Student: The target is [Ribosomal protein bS18]-alanine N-acetyltransferase, with this sequence: MRIAPARVKDVAGVVLLEREIVEAPHWAEAEYVAIVDAVEGSLRRCLLVAWQDEAMMGFAVGKVIGAEAELESVAVRSSARRGGVGLALCAAVVDWAWAQGAEGMDLEVRASSAGAIGLYRRLGFQDAGRRRGYYSDPQEDAVLMRLEQG

The starting design is a 92-residue minibinder: NPLLNKLRELLFRIKILIHKFYRKLDDNEEMEKLANEGKELEEQYQKLEKKVEEYGGESPEIYKELMEEGEEIKKKLEDVLKRSKEFLKKIE

Folding the sequences together gives this model.
């Protein structure tokens, strides 16, 4: 398995994969294109893709401004879960963010997502707050988590 | 689109302040007034985020209005964070 930045030609595959994943953001294709084609500015984003040979196993999105980063999304093909793909993608986004000069990374996650929370804790993310009723369909709290560079 | 990119940048700067806000209030529910102010500002942020999604990146006049709204939310969140920090110093 290898992780690499998405190219414009990979975006269609990302869209197809993320439409199959309930917890994915389900963004318009143009949003993913904007990440890949991003011009310079204070806000930087990455779209990383995990490959097994030529098969796309998952993707992750991160963003950085100054010393602060966010893990926006992680999506892994259901047949590829529990194989370390999600952990590898998140670790790669963290490494990318540190290389951009970020000193900390935030994320939000559904309070019921025990598997995702466990994965983030393995990377060193710690609970950093709670937003009551943040998610819809169903309505649910978000757990806020933060990783400090250190 | 450069106007849309600047709006996205402002939105992320606001979201960073919201994250800092929740970290400060996690251990102190007795700061009810400041918690209510921060929650109201988060609601304004979410409404602004939807307006930016609908904006399309073309009208300079709409861009200016959205930027002004965002800068106001940002300033108010900075003030809430400053007052929260001063309050926490008093109870330490």
């Amino acid at each position: 398995m290898r992780i690499a930045p998405a190219r414009v030609k990979d975006v269609a595959g990302v869209v197809l994969l993320e439409r199959e994943i309930v917890e994915a953001p389900h963004w318009a294709e143009a949003e993913y294109v904007a990440i890949v084609d991003a011009v310079e500015g204070s806000l930087r984003r990455c779209l990383l893709v995990a490959w097994q040979d030529e098969a796309m196993m998952g993707f992750a999105v991160g963003k950085v401004i100054g010393a602060e980063a966010e893990l926006e999304s992680v999506a892994v093909r259901s047949s590829a879960r529990r194989g370390g793909v999600g952990l590898a993608l998140c670790a790669a986004v963290v490494d990318w963010a540190w290389a951009q000069g970020a000193e900390g990374m935030d994320l939000e996650v559904r309070a019921s997502s025990a598997g995702a929370i466990g994965l983030y804790r393995r990377l060193g993310f710690q609970d950093a707050g709670r937003r009551r009723g943040y998610y819809s369909d169903p309505q649910e709290d978000a757990v806020l988590m933060r990783l400090e560079q250190g | 689109n450069p106007l849309l990119n600047k709006l996205r940048e402002l939105l992320f700067r606001i979201k960073i302040l919201i994250h800092k806000f929740y970290r400060k209030l996690d251990d102190n529910e007795e700061m009810e007034k400041l918690a209510n102010e921060g929650k109201e500002l988060e609601e304004q942020y979410q409404k602004l985020e939807k307006k930016v999604e609908e904006y399309g990146g073309e009208s300079p006049e709409i861009y200016k209005e959205l930027m002004e709204e965002g800068e106001e939310i940002k300033k108010k969140l900075e003030d809430v964070l400053k007052r929260s920090k001063e309050f926490l110093k008093k109870i330490e």

Tutor: Every structure and every effect on binding discussed here comes from computational prediction rather than measurement.

Student: Does the edit I16T render the binder less effective at binding the target?

Tutor: Yes, it is predicted to be less effective. I16, in the binder's first helix, rests against the target's E68, and with threonine there the complex cannot be modelled reliably. Threonine is smaller and more polar, so it may cover the carbon stem of that glutamate less well. The starting design remains the template, the best design so far and the one that receives the next edit.

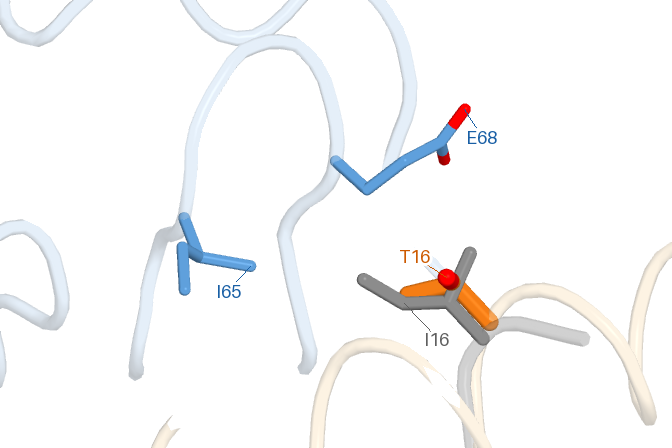
I16T near target I65 and E68, with the old side chain gray, the new one orange and the target's residues blue. Only one of the repeated predictions is pictured each time, with dashes for its possible hydrogen bonds; the discussion ignores those that don't recur across predictions.

Student: Does F12I make this a weaker binder?

Tutor: Yes, far weaker in the prediction. F12, also in the first helix, lies across a patch formed by target L43, K63, V64, I65, A69 and E70. The mutant has no dependable placement, so its contacts are unknown. Isoleucine is hydrophobic too, which suggests that shape matters here, and its branch next to the backbone may fit poorly.

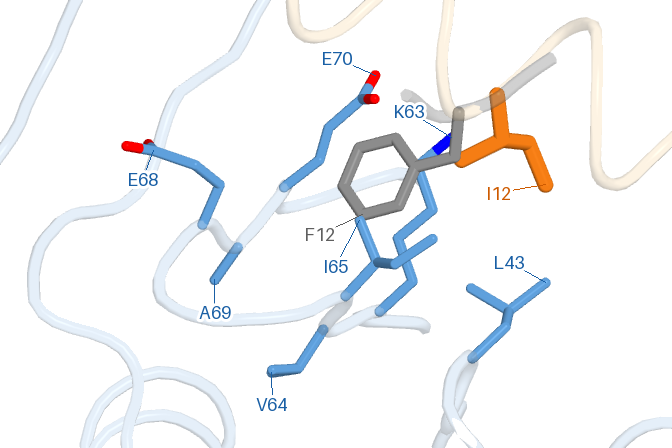
F12I beside target L43, K63, V64, I65, A69 and E70.

Student: Following F12E, how does the binder compare with the template?

Tutor: It is expected to bind worse, and again its position on the target is uncertain. Glutamate would bring a negative charge to a partly hydrophobic patch that already includes target E70, a plausible mismatch. The template keeps F12.

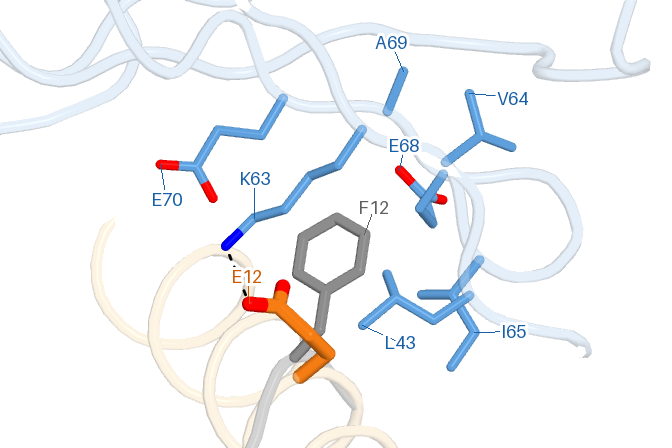
F12E with target L43, K63, I65, E68 and E70 around it.

Student: Is the R23P mutant predicted to be the better binder here?

Tutor: Yes, predicted far better. In the first helix, R23 forms a salt bridge with target D106 and touches A128 and R146, the latter sharing its positive charge. Proline keeps only the A128 contact. Elsewhere, binder H19 settles against target E108, binder K20 pairs with target E68, and binder A35 gains a backbone hydrogen bond to target R131. Binder E9 loses its contact with target I65, and binder E42 its salt bridge to target R131.

Relief of charge repulsion or the rearranged contacts could be responsible, though proline usually strains a helix and the cause is unclear. This mutant becomes the template.

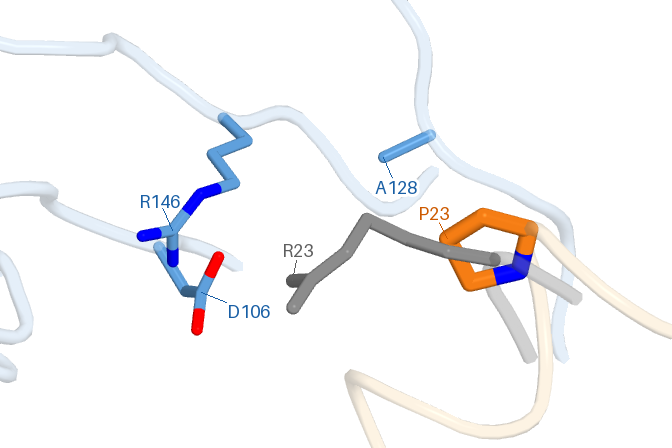
R23P next to target D106, A128 and R146.

Student: How does K50F affect affinity for the target?

Tutor: Predicted affinity increases. K50, in the binder's second helix, only grazes target H26, whereas phenylalanine lies against target W27 and A28. A flat, nonpolar ring probably suits this tryptophan-bearing loop better than a flexible, charged chain. The template now carries R23P and K50F.

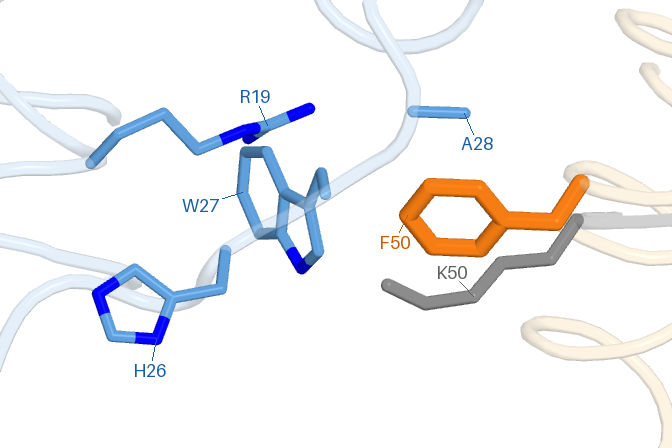
K50F alongside target R19, H26, W27 and A28.

Student: Does R13D leave the binder less effective?

Tutor: Yes, much less effective by prediction. R13, in the first helix, leans on target I65, and the mutant yields no trustworthy complex. Arginine has a long carbon stem that can meet a hydrophobic neighbour, while aspartate is short and holds its charge near the backbone. Lost reach or reversed charge could explain the drop, and R13 stays.

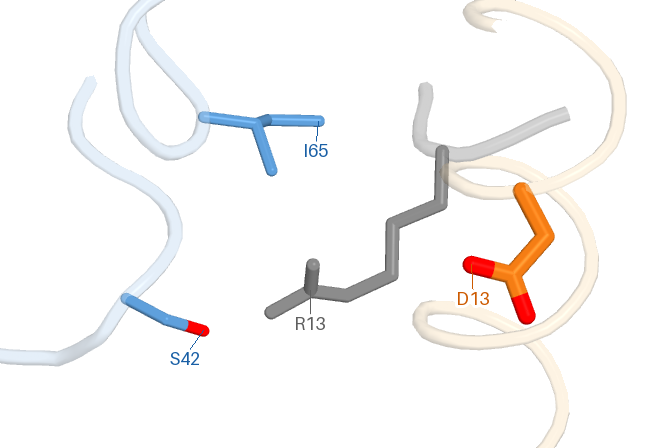
R13D near target S42 and I65.

Student: Does F12L weaken binding?

Tutor: Yes, computed binding is far weaker. Leucine still meets target L43 and K63 but loses V64, I65, A69 and E70. Farther away, binder E53 loses contact with target A28 and E29. Leucine's shape may seat the binder differently, with effects beyond its own patch. The edit is dropped.

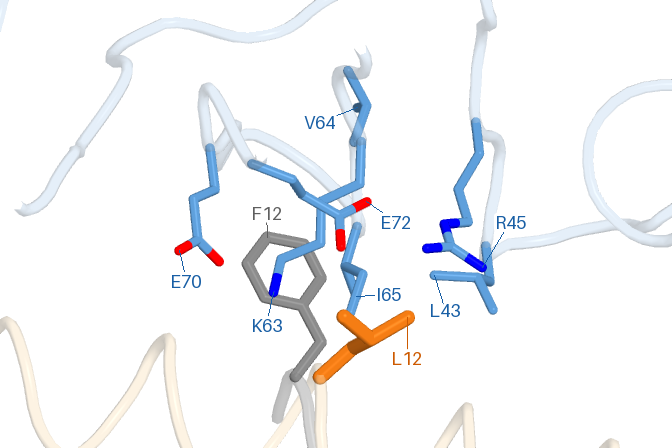
F12L among target L43, K63, V64, I65 and E70.

Student: With F12Y, K20H and Y22Q together, how does the mutant compare with the template?

Tutor: It is predicted to bind far worse, with no reliable bound arrangement. All three edits fall in the first helix. They add a hydroxyl to the ring at position 12, remove the lysine that pairs with target E68, and replace the tyrosine lying against target R130, R131 and L144. Any of these could hurt, and their effects cannot be separated. None is kept.

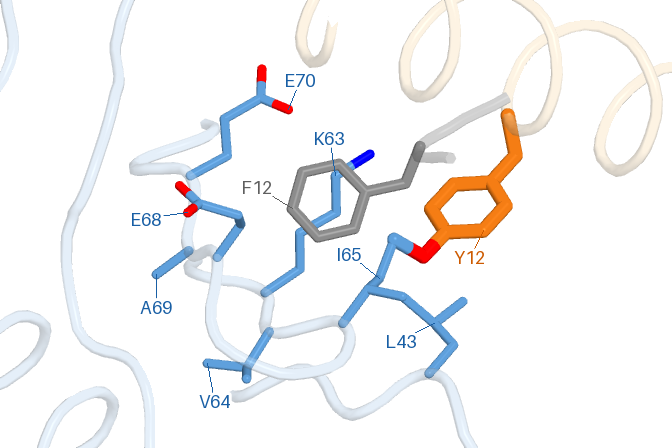
F12Y, one of the three edits, beside target L43, K63, I65 and E70.

Student: Is the F12D mutant predicted to be the better binder?

Tutor: No, predicted far worse. Of the phenylalanine's partners, aspartate retains only target L43, and the binder shifts. Binder R13 leaves target I65, while binder K15 loses its contact with target E70 and its salt bridge to E108, ending up near the positive target K63. Binder Q46 gains a contact with target W27, but binder E53 approaches the negative target E29. As with glutamate, an acid seems unwelcome at this patch, so the template stands.

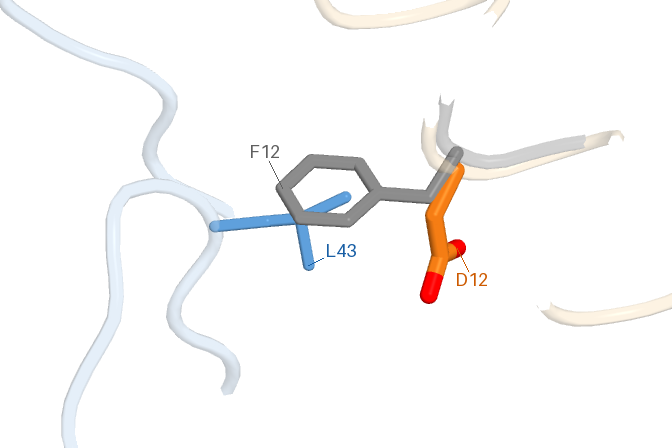
F12D near target L43, with the old binder laid onto the new pose.

Student: What does K39I do to affinity?

Tutor: Modelled affinity decreases. K39, in the second helix, rests on target Y134 and donates a hydrogen bond to its backbone. Isoleucine preserves the contact but has no side-chain donor, which suggests that the hydrogen bond is useful. K39 is retained.

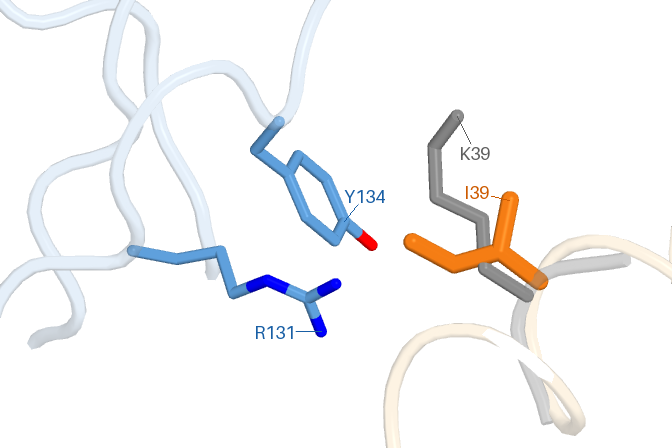
K39I beside target R131 and Y134.

Student: Does K39P render the binder less effective?

Tutor: Yes, the prediction is less effective binding. Proline only brushes target R131 and Y134, and the salt bridge from binder K20 to target E68 disappears. Like isoleucine, it cannot supply lysine's hydrogen bond, which may be their shared weakness, and it could also distort the helix. The template is unchanged.

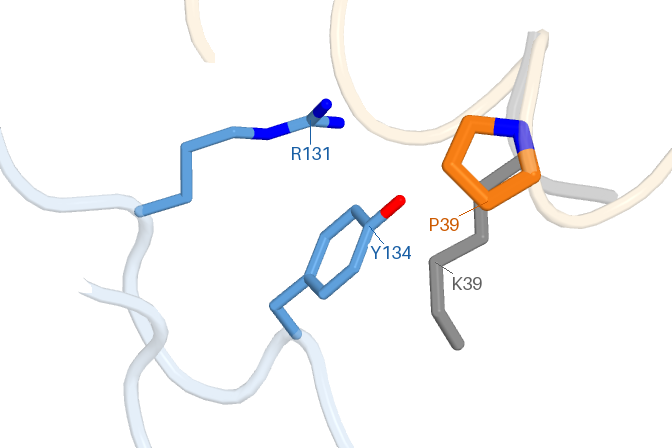
K39P with target R131 and Y134.

Student: Does A35F make it a weaker binder?

Tutor: Yes, it is predicted to be far weaker. This second-helix position keeps its backbone hydrogen bond to target R131, and the new ring adds contact with that arginine. Binder H19 gains a contact with target L144 but loses its hydrogen bond to D106, and binder K20 parts from target E68. The added bulk may push the first helix off its polar partners, so a local gain can be a net loss. A35 stays.

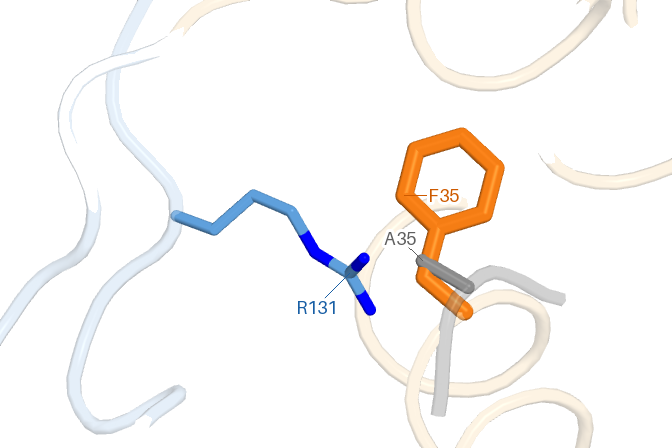
A35F next to target R131.

Student: Following R8W, F12Y and K39E, how does binding compare with the template's?

Tutor: It is computed to be far worse, and no credible placement emerges. In the template, first-helix R8 forms a salt bridge with target E31, although it also sits near the positive target R45. Tryptophan cannot make that bridge, tyrosine adds a polar group at position 12, and glutamate cannot replace K39 as a donor to the backbone of target Y134. No single edit can be blamed, and all are discarded.

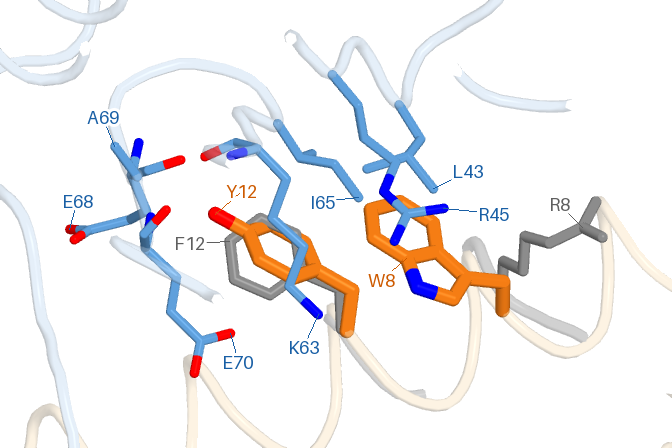
F12Y and R8W near target L43, R45, K63, I65 and E70, with the mutant laid onto the template's pose.

Student: Is the mutant with A35V, K39R and F50L predicted to be the better binder?

Tutor: No, predicted far worse. Along the second helix, V35 loses the backbone hydrogen bond and hardly reaches target R131. R39 gives up target Y134 and brings its positive charge close to that same arginine, while L50 keeps target A28 but loses W27. Binder K20 and E53 also lose their links to target E68 and E29, respectively. Several losses probably add up, and the template stays as it is.

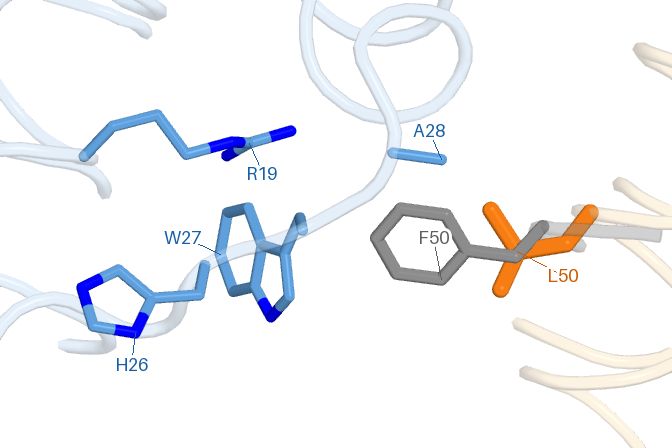
F50L, one of the three edits, near target R19, H26, W27 and A28.

Student: What is the effect of L4F, F12A and P23R on affinity?

Tutor: Predicted affinity increases. All three lie in the first helix. Position 4 makes no consistent target contact before or after. A12 still touches target L43, K63 and I65, though no longer V64, A69 or E70. The restored R23 keeps target A128 and regains both the salt bridge to D106 and the closeness to positive R146.

Binder I16, H19 and Y45 gain contacts with target I65, E70 and E31, respectively. Meanwhile, binder H19 no longer presses against target E108, binder K20 loses target E68, and binder E53 loses target A28. Small, helix-friendly alanine may let its neighbours settle closer, but the contacts do not establish which edit helps. All three are carried forward.

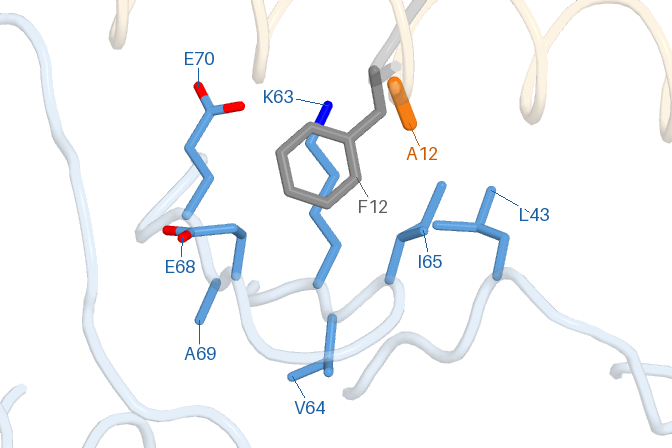
F12A, one of the three edits, beside target L43, K63, V64, I65 and E70.

Student: Which design is best overall?

Tutor: That last mutant, which is predicted to bind far better than the starting design, with a confidently modelled interface. Because position 23 is arginine again, its net edits are L4F, F12A and K50F.

Its sequence is: NPLFNKLRELLARIKILIHKFYRKLDDNEEMEKLANEGKELEEQYQKLEFKVEEYGGESPEIYKELMEEGEEIKKKLEDVLKRSKEFLKKIE

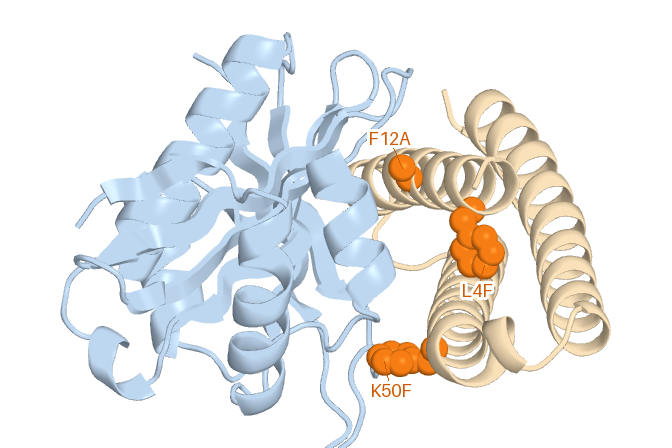
The whole final complex, with the target pale blue, the binder pale orange and the side chains of L4F, F12A and K50F as orange spheres.

Student: What does this target want from a binder?

Tutor: The predictions favor a first helix that covers the region around target L43, K63 and I65 using positions 12, 13 and 16. Arginine is preferred to aspartate at 13, and isoleucine to threonine at 16. Position 12 accepts phenylalanine, or alanine alongside L4F and P23R, while isoleucine, leucine and both acids fare worse. Tyrosine there appears only in unfavorable combinations. Position 23 is less clear-cut, since proline helps greatly as a single edit, yet the best design has arginine.

In that design's model, binder R8, K15, H19 and R23 offer positive charges or hydrogen bonds to the target's acidic E31, E70, D106 and E108, and binder Y22 covers target R130, R131 and L144, although most of these contacts are not tested individually.

On the second helix, the predictions favor a small alanine at 35 beside target R131, lysine at 39 to reach the backbone of target Y134, and phenylalanine at 50 against target H26, W27 and A28. They argue against bulk at 35, losing the hydrogen bond at 39, and negative charge at 12 or 13.